Scientist: The target is an MmcQ-like protein from Bacteroidota, and the site spans several strands and their neighboring loops.

Target sequence: MDIESLREYCLSFPQTSECFPFDETTLVFKVAGKMFLYTDISNSTETWANVKCDPELAIELREKYPTVLPGYHANKKYWNTIQYSRVKDSLFKEWIRHSYLEVIKKLPRIQQEKILHQFEEMDNKK

Starting minibinder: NEDRALTEEEIEQIQARMETSDDDEAYFLMMLAVRRQRRAGISRSSVRRLRRQLRDFFERRAAAQ

This is the structural model for those sequences.
Amino acid sequence: MDIESLREYCLSFPQTSECFPFDETTLVFKVAGKMFLYTDISNSTETWANVKCDPELAIELREKYPTVLPGYHANKKYWNTIQYSRVKDSLFKEWIRHSYLEVIKKLPRIQQEKILHQFEEMDNKK
Amino acid sequence: NEDRALTEEEIEQIQARMETSDDDEAYFLMMLAVRRQRRAGISRSSVRRLRRQLRDFFERRAAAQ
Repeated sequence: MDIESLREYCLSFPQTSECFPFDETTLVFKVAGKMFLYTDISNSTETWANVKCDPELAIELREKYPTVLPGYHANKKYWNTIQYSRVKDSLFKEWIRHSYLEVIKKLPRIQQEKILHQFEEMDNKK
Repeated sequence: NEDRALTEEEIEQIQARMETSDDDEAYFLMMLAVRRQRRAGISRSSVRRLRRQLRDFFERRAAAQ
């Protein structure tokens, strides 16, 4: 997966946005104002992205996949770094989707329900 | 340039941003500042002091809950 495809996929989810909130090279994707993926766009040969993950699953993925590392510039309990040019697109998309859902479940209940309803409608339209 | 040290004003802006950010954003801001200063060649003791100041933020926020 390349950076253009990554942007397109992240922005396909409900209530997502992209921004450069820290510097000119850290691209951040947010759902309802909260980060669910961020990446460095300055180096096309060392492609990585941070994604949020259930803490137990994060450890399991690091042991199973050499492309999954403890979160770079992130709380390593909750974030993994993915070398995403070396991962199957379908598998990376699963981890992006997981991150999005992990972030949503920490939102206020009303907002969480609204976003999940929109998300389910998108899946049903496939 | 991306390799230069952060100024005192930029560090203060990062600290102010952390106050209004959730823990994930604040953690990233902390690590960005620490790594940037280390790469710029700021002394090891100064980098350690910065890291401690920023870590105290999380301890304070946890105690307020």

Colleague: All structures and binding effects here come from computed models of the complex, not from measurements.

Scientist: Take E2R, at a binder loop position with no lasting target contact. Is its predicted effect on affinity positive, negative, or null?

Colleague: Essentially null. Arginine finds no steady partner either, and the start remains the running best.

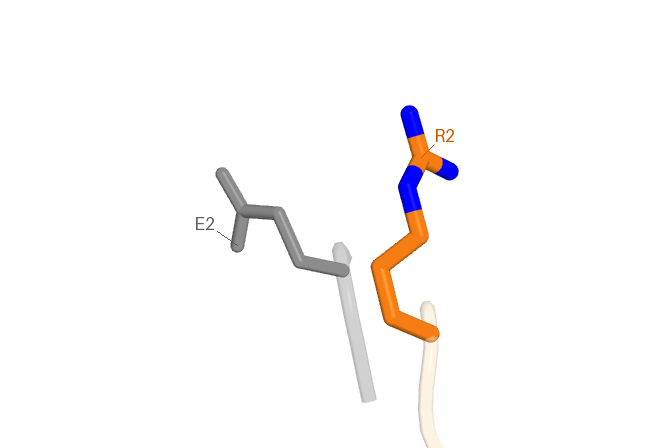
E2R, old side chain gray and new orange, with no target residue (otherwise blue) near enough to draw. Only one of the repeated predictions is pictured each time, with dashes for its possible hydrogen bonds; a bond that most other predictions lack is treated as absent in the text.

Scientist: R17, in binder helix 1, hydrogen-bonds to the backbone of target P21, near the like-charged target K30. R17W would impair predicted recognition. True?

Colleague: True. The binder has no reliable pose. Tryptophan removes the charge repulsion but probably cannot reproduce the backbone hydrogen bond.

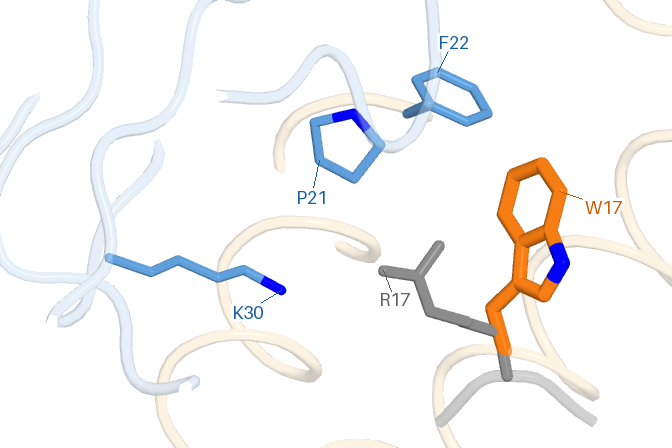
R17W beside target P21, F22 and K30.

Scientist: In binder helix 2, Y27 touches target H73, A74 and N75, L29 touches target F22, and R35 lies against target Y72 and H73, hydrogen-bonding to the former. Does Y27F/L29P/R35D enhance binding?

Colleague: No, predicted binding falls sharply, and the pose is uncertain. Proline may break the helix, though this design cannot separate the three changes.

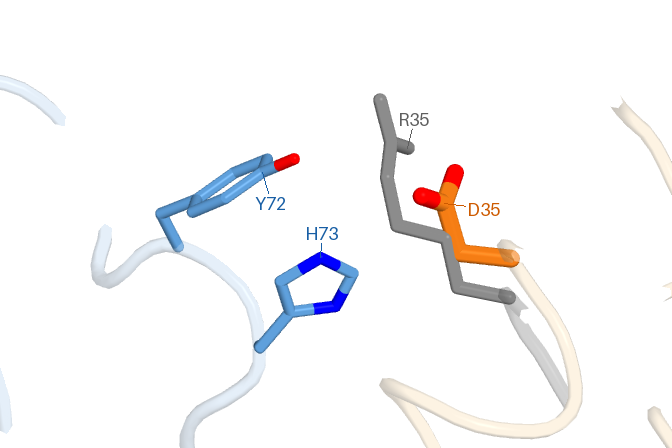
R35D beside target Y72 and H73.

Scientist: What does R35K alone, at that same contact with target Y72 and H73, do to affinity?

Colleague: Little or nothing, as modelled. Lysine keeps only the target H73 contact, so a long, positive side chain may suffice without the hydrogen bond. The start stays the running best.

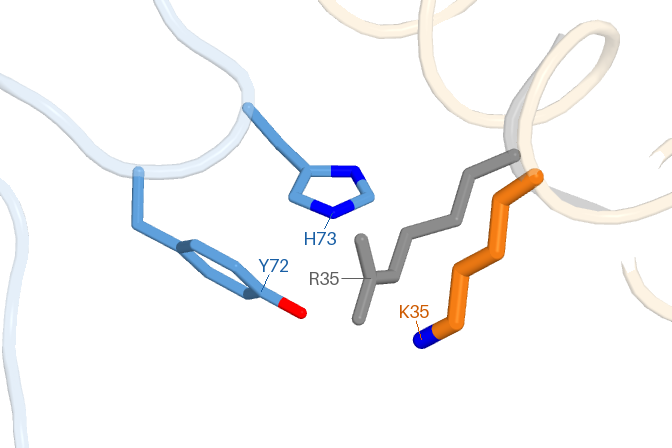
R35K beside target Y72 and H73.

Scientist: R17L replaces the arginine bonded to target P21. Is it true that recognition would suffer?

Colleague: Yes, it is predicted to suffer greatly, with no dependable placement. Leucine's side chain cannot donate a hydrogen bond, again suggesting that arginine anchors the binder here.

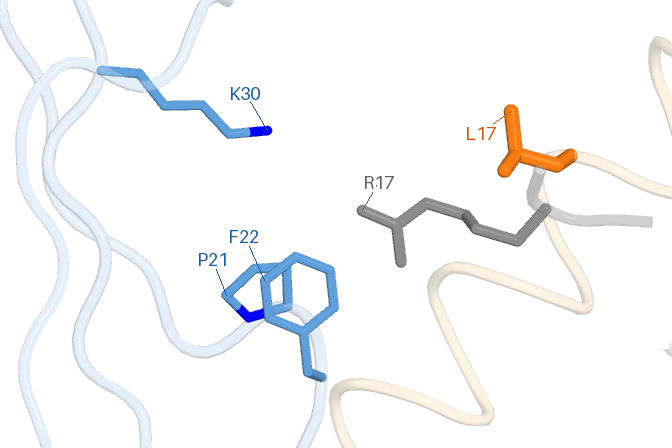
R17L overlaid on the earlier pose, with target P21, F22 and K30.

Scientist: I14, in binder helix 1, makes no consistent target contact. Does I14V enhance binding?

Colleague: Yes, predicted binding improves, making this the running best. Binder V14 and L6 now meet target F22, while binder E25 and F28 leave it. Binder L29 gains target P21, and binder L32 gains target T26. The smaller side chain may let the binder settle differently around the target's aromatic ring.

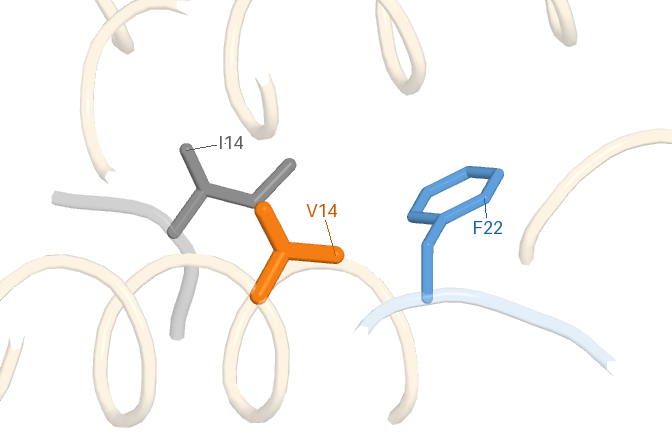
I14V beside target F22.

Scientist: With I14V carried forward, binder E2 still has no steady partner. Is the effect of E2R now positive, negative, or null?

Colleague: Negative, by prediction. Arginine stays unengaged, but target F22 trades binder L6 and V14 for binder E25 and F28, much as at the start. Local contacts don't explain that shift.

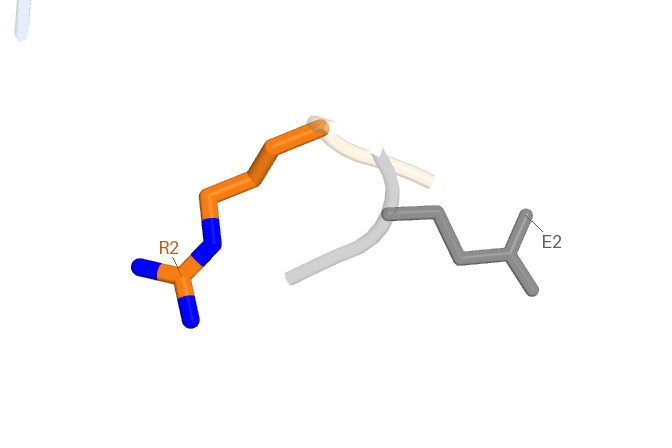
E2R, with the old binder overlaid on the new pose and no target residue nearby.

Scientist: In the running best, Y27 rests on target H73 and A74. Y27M would impair recognition. True?

Colleague: True, in the models. Methionine keeps only target A74, so the broad ring is probably what covers the histidine.

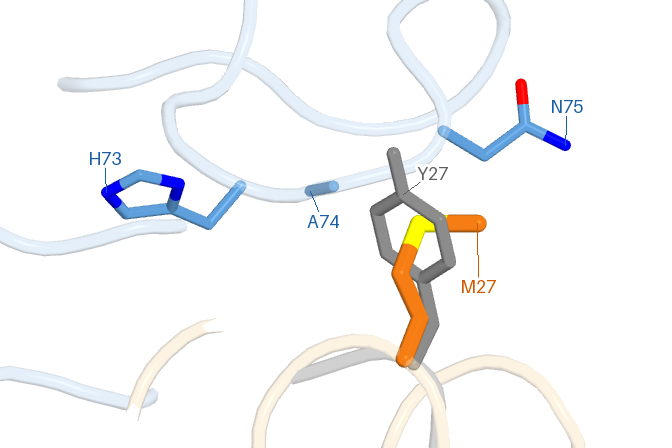
Y27M beside target H73, A74 and N75.

Scientist: R36, in binder helix 2, touches target F22 and forms a salt bridge with target D23. Does R36M strengthen binding?

Colleague: No, expected binding is far weaker. Methionine still meets target F22, as binder A33 now does, but the salt bridge is gone. Nonpolar contact apparently cannot replace that charge pair.

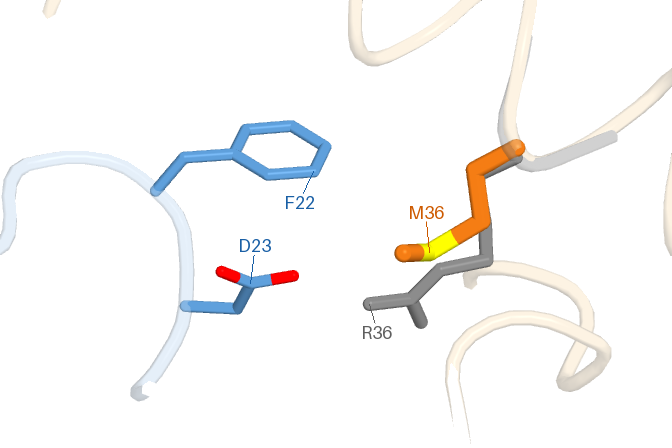
R36M beside target F22 and D23.

Scientist: L32, on the same helix, sits against target F22 and T26. Which way, if any, does L32V move affinity?

Colleague: Computed affinity goes down. Valine retains target F22 but loses target T26, probably because it is too short to span both.

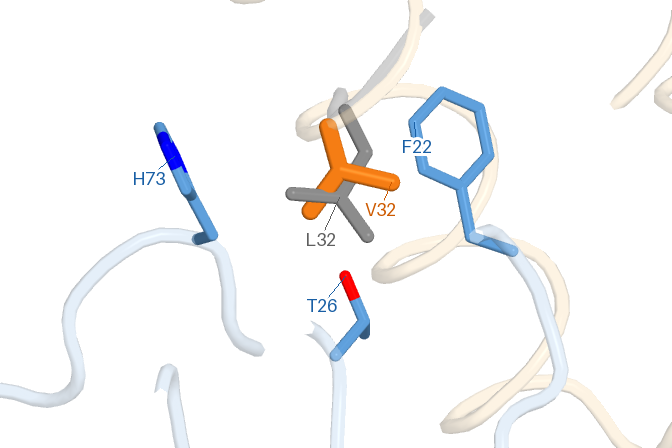
L32V beside target F22, T26 and H73.

Scientist: Binder L6 reaches target F22 from a loop. L6V would weaken recognition. Does that hold?

Colleague: It holds in the prediction. Valine makes no stable contact, binder V14 also leaves target F22, and the packing largely reverts to the starting arrangement. Leucine's length seems to help enclose the ring.

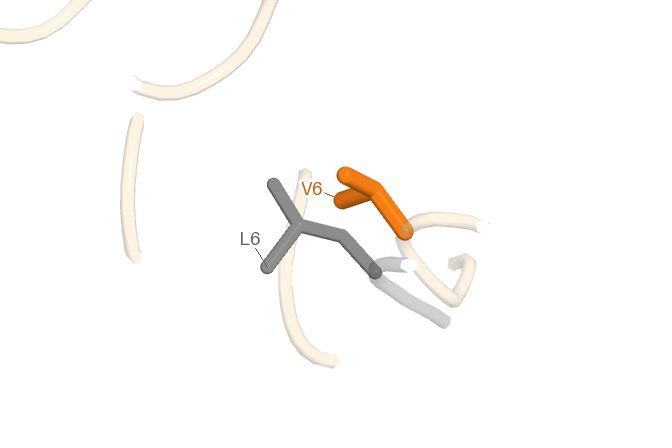
L6V, with the old binder overlaid on the new pose and no target residue nearby.

Scientist: F28, in binder helix 2, nestles among target T26, Y38, W48 and H73. Does F28G enhance binding?

Colleague: No, modelled binding drops steeply, and no trustworthy pose emerges. Glycine likely leaves a cavity and may also loosen the helix.

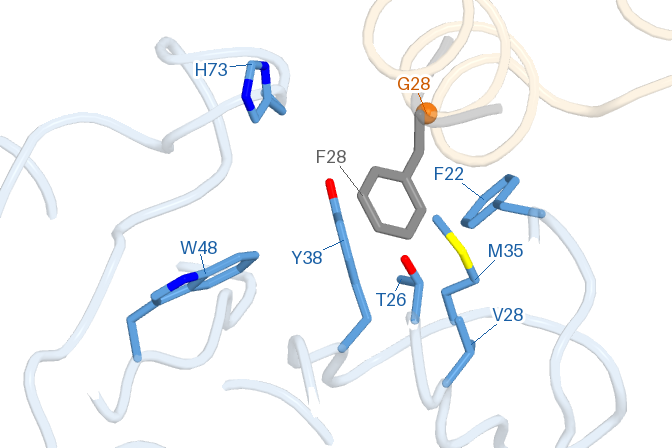
F28G amid target residues including T26, Y38, W48 and H73.

Scientist: F57, in binder helix 3, has no regular target contact. Is F57L positive, negative, or null for affinity?

Colleague: Positive, as predicted, so I14V/F57L becomes the running best. The new leucine has no steady contact either, while binder L32 shifts from target T26 to H73. The effect may be indirect, as the contacts don't explain it.

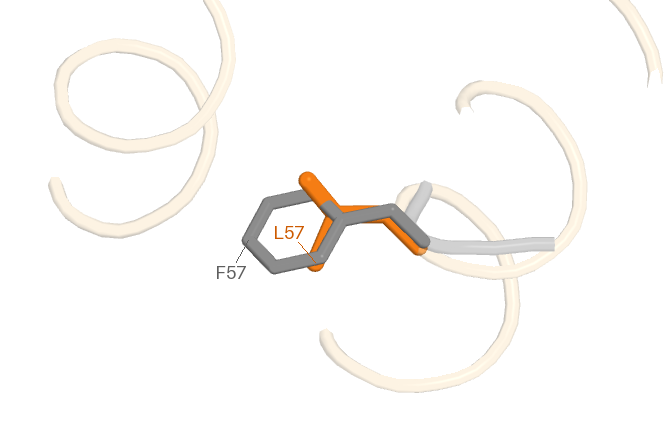
F57L, with no target residue near enough to draw.

Scientist: Binder R17 holds target P21. In helix 2, binder D24 pairs with target K52 and hydrogen-bonds to target W79, while binder E25 pairs with target K30 and touches target M35. R17M/D24F/E25Y would impair recognition. True?

Colleague: True, and the predicted loss is large, leaving the placement uncertain. Removing so many polar links probably costs too much, but no single change can be blamed.

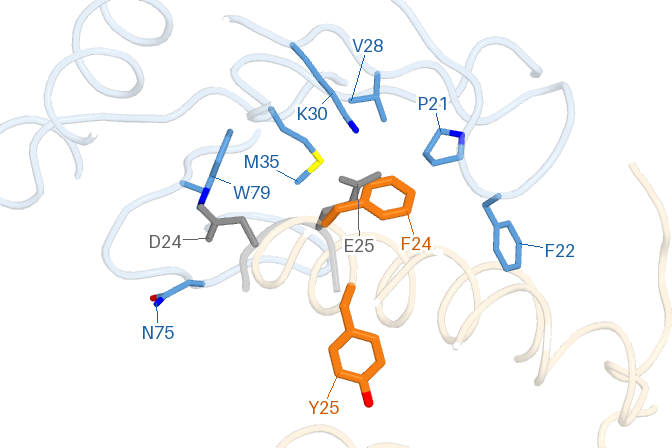
D24F/E25Y overlaid on the earlier pose, near target K30, M35 and W79.

Scientist: Besides those E25 contacts, binder F28 now touches target T26, M35, Y38 and H73, and binder L32 touches target F22 and H73. Does E25S/F28Q/L32N improve binding?

Colleague: No, it greatly reduces predicted binding and yields no convincing pose. Polar side chains presumably suit this largely nonpolar patch poorly, though their separate effects are unknown.

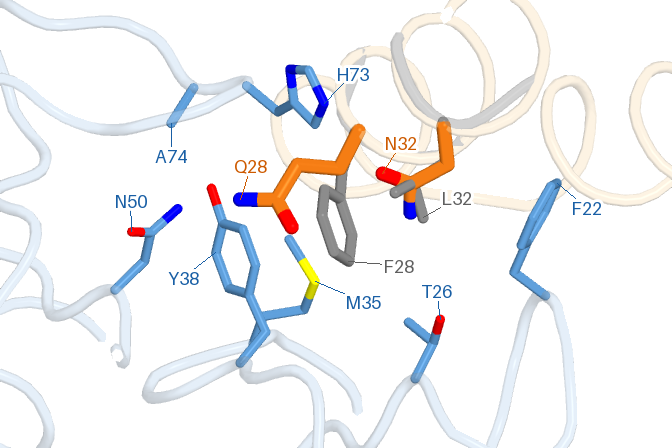
F28Q/L32N overlaid on the earlier pose, near target F22, T26, M35, Y38 and H73.

Scientist: In the running best, R35 hydrogen-bonds to target Y72. What is the effect of R35D alone on affinity?

Colleague: Negative, in the models. Aspartate touches target H73 instead, and binder L6 and V14 lose target F22. Since lysine is tolerated in the starting design without that bond, the shorter reach or reversed charge is the likelier cause.

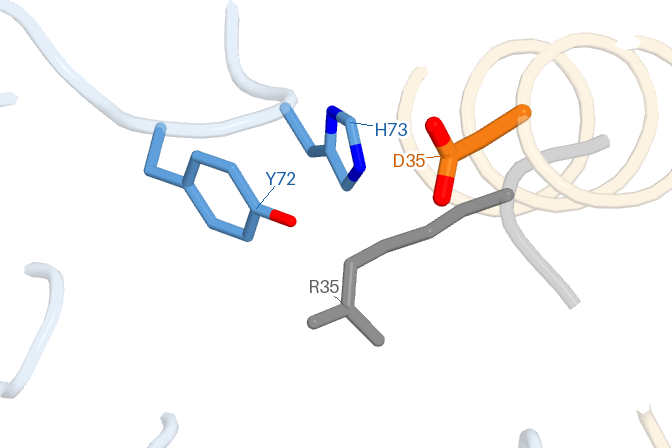
R35D beside target Y72 and H73.

Scientist: Binder E2 now lies near the like-charged target D40. Binder E25 still meets target K30 and M35, and binder F28 meets target T26, M35, Y38 and H73. E2P/E25L/F28L would impair recognition. True?

Colleague: Not true; predicted recognition improves, and these changes are kept. Binder P2 has no steady contact, L25 lies against target P21 and M35, and binder L28 against target M35 and Y38. Binder D22 loses its salt bridge with target K34 but rests against it and hydrogen-bonds to the backbone of target M35. Nonpolar packing, that bond and reduced repulsion may outweigh the lost charge pairs, but the credit belongs to the combination.

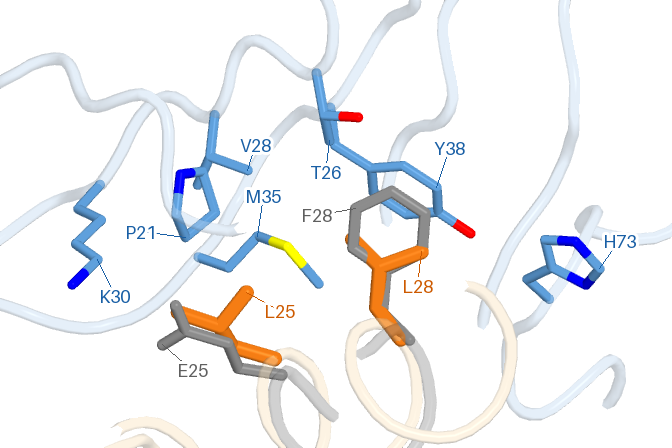
E25L/F28L near target P21, K30, M35 and Y38.

Scientist: Which design is best overall?

Colleague: The one carrying E2P/I14V/E25L/F28L/F57L. It is predicted to bind far better than the start, with a confidently modelled interface.

Final sequence: NPDRALTEEEIEQVQARMETSDDDLAYLLMMLAVRRQRRAGISRSSVRRLRRQLRDLFERRAAAQ

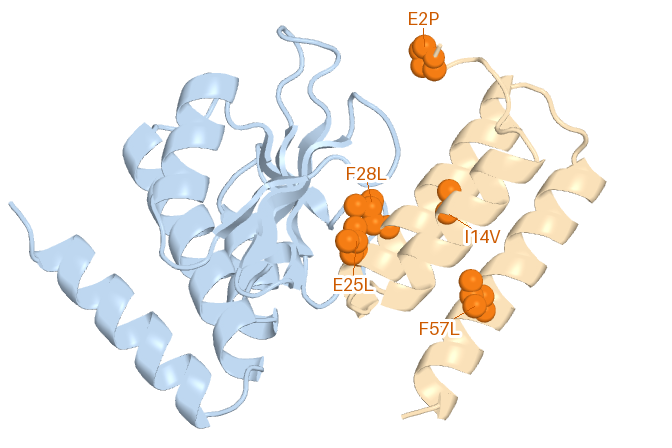
The final complex, target pale blue and binder pale orange, with side chains that differ from the start as orange spheres.

Scientist: So what does this target want from a binder?

Colleague: The predictions favor a nonpolar surround for target F22, built from binder L6, V14, L29 and L32, with leucine's reach at 6 and 32 and the smaller valine at 14. Leucines at binder 25 and 28 together suit the patch around target M35, while binder M31 and the aromatic Y27 cover target H73.

Around that core, they favor polar anchors: binder R17 to the backbone of target P21, binder R36 to target D23, and a long, positive residue at binder 35. Binder D22 and D24 add links to target M35, K52 and W79, though neither is tested alone.

They disfavor hydrophobic replacements for binder R17 or R36, aspartate at 35, glycine at 28, and combinations that put proline or polar residues into the nonpolar face of helix 2.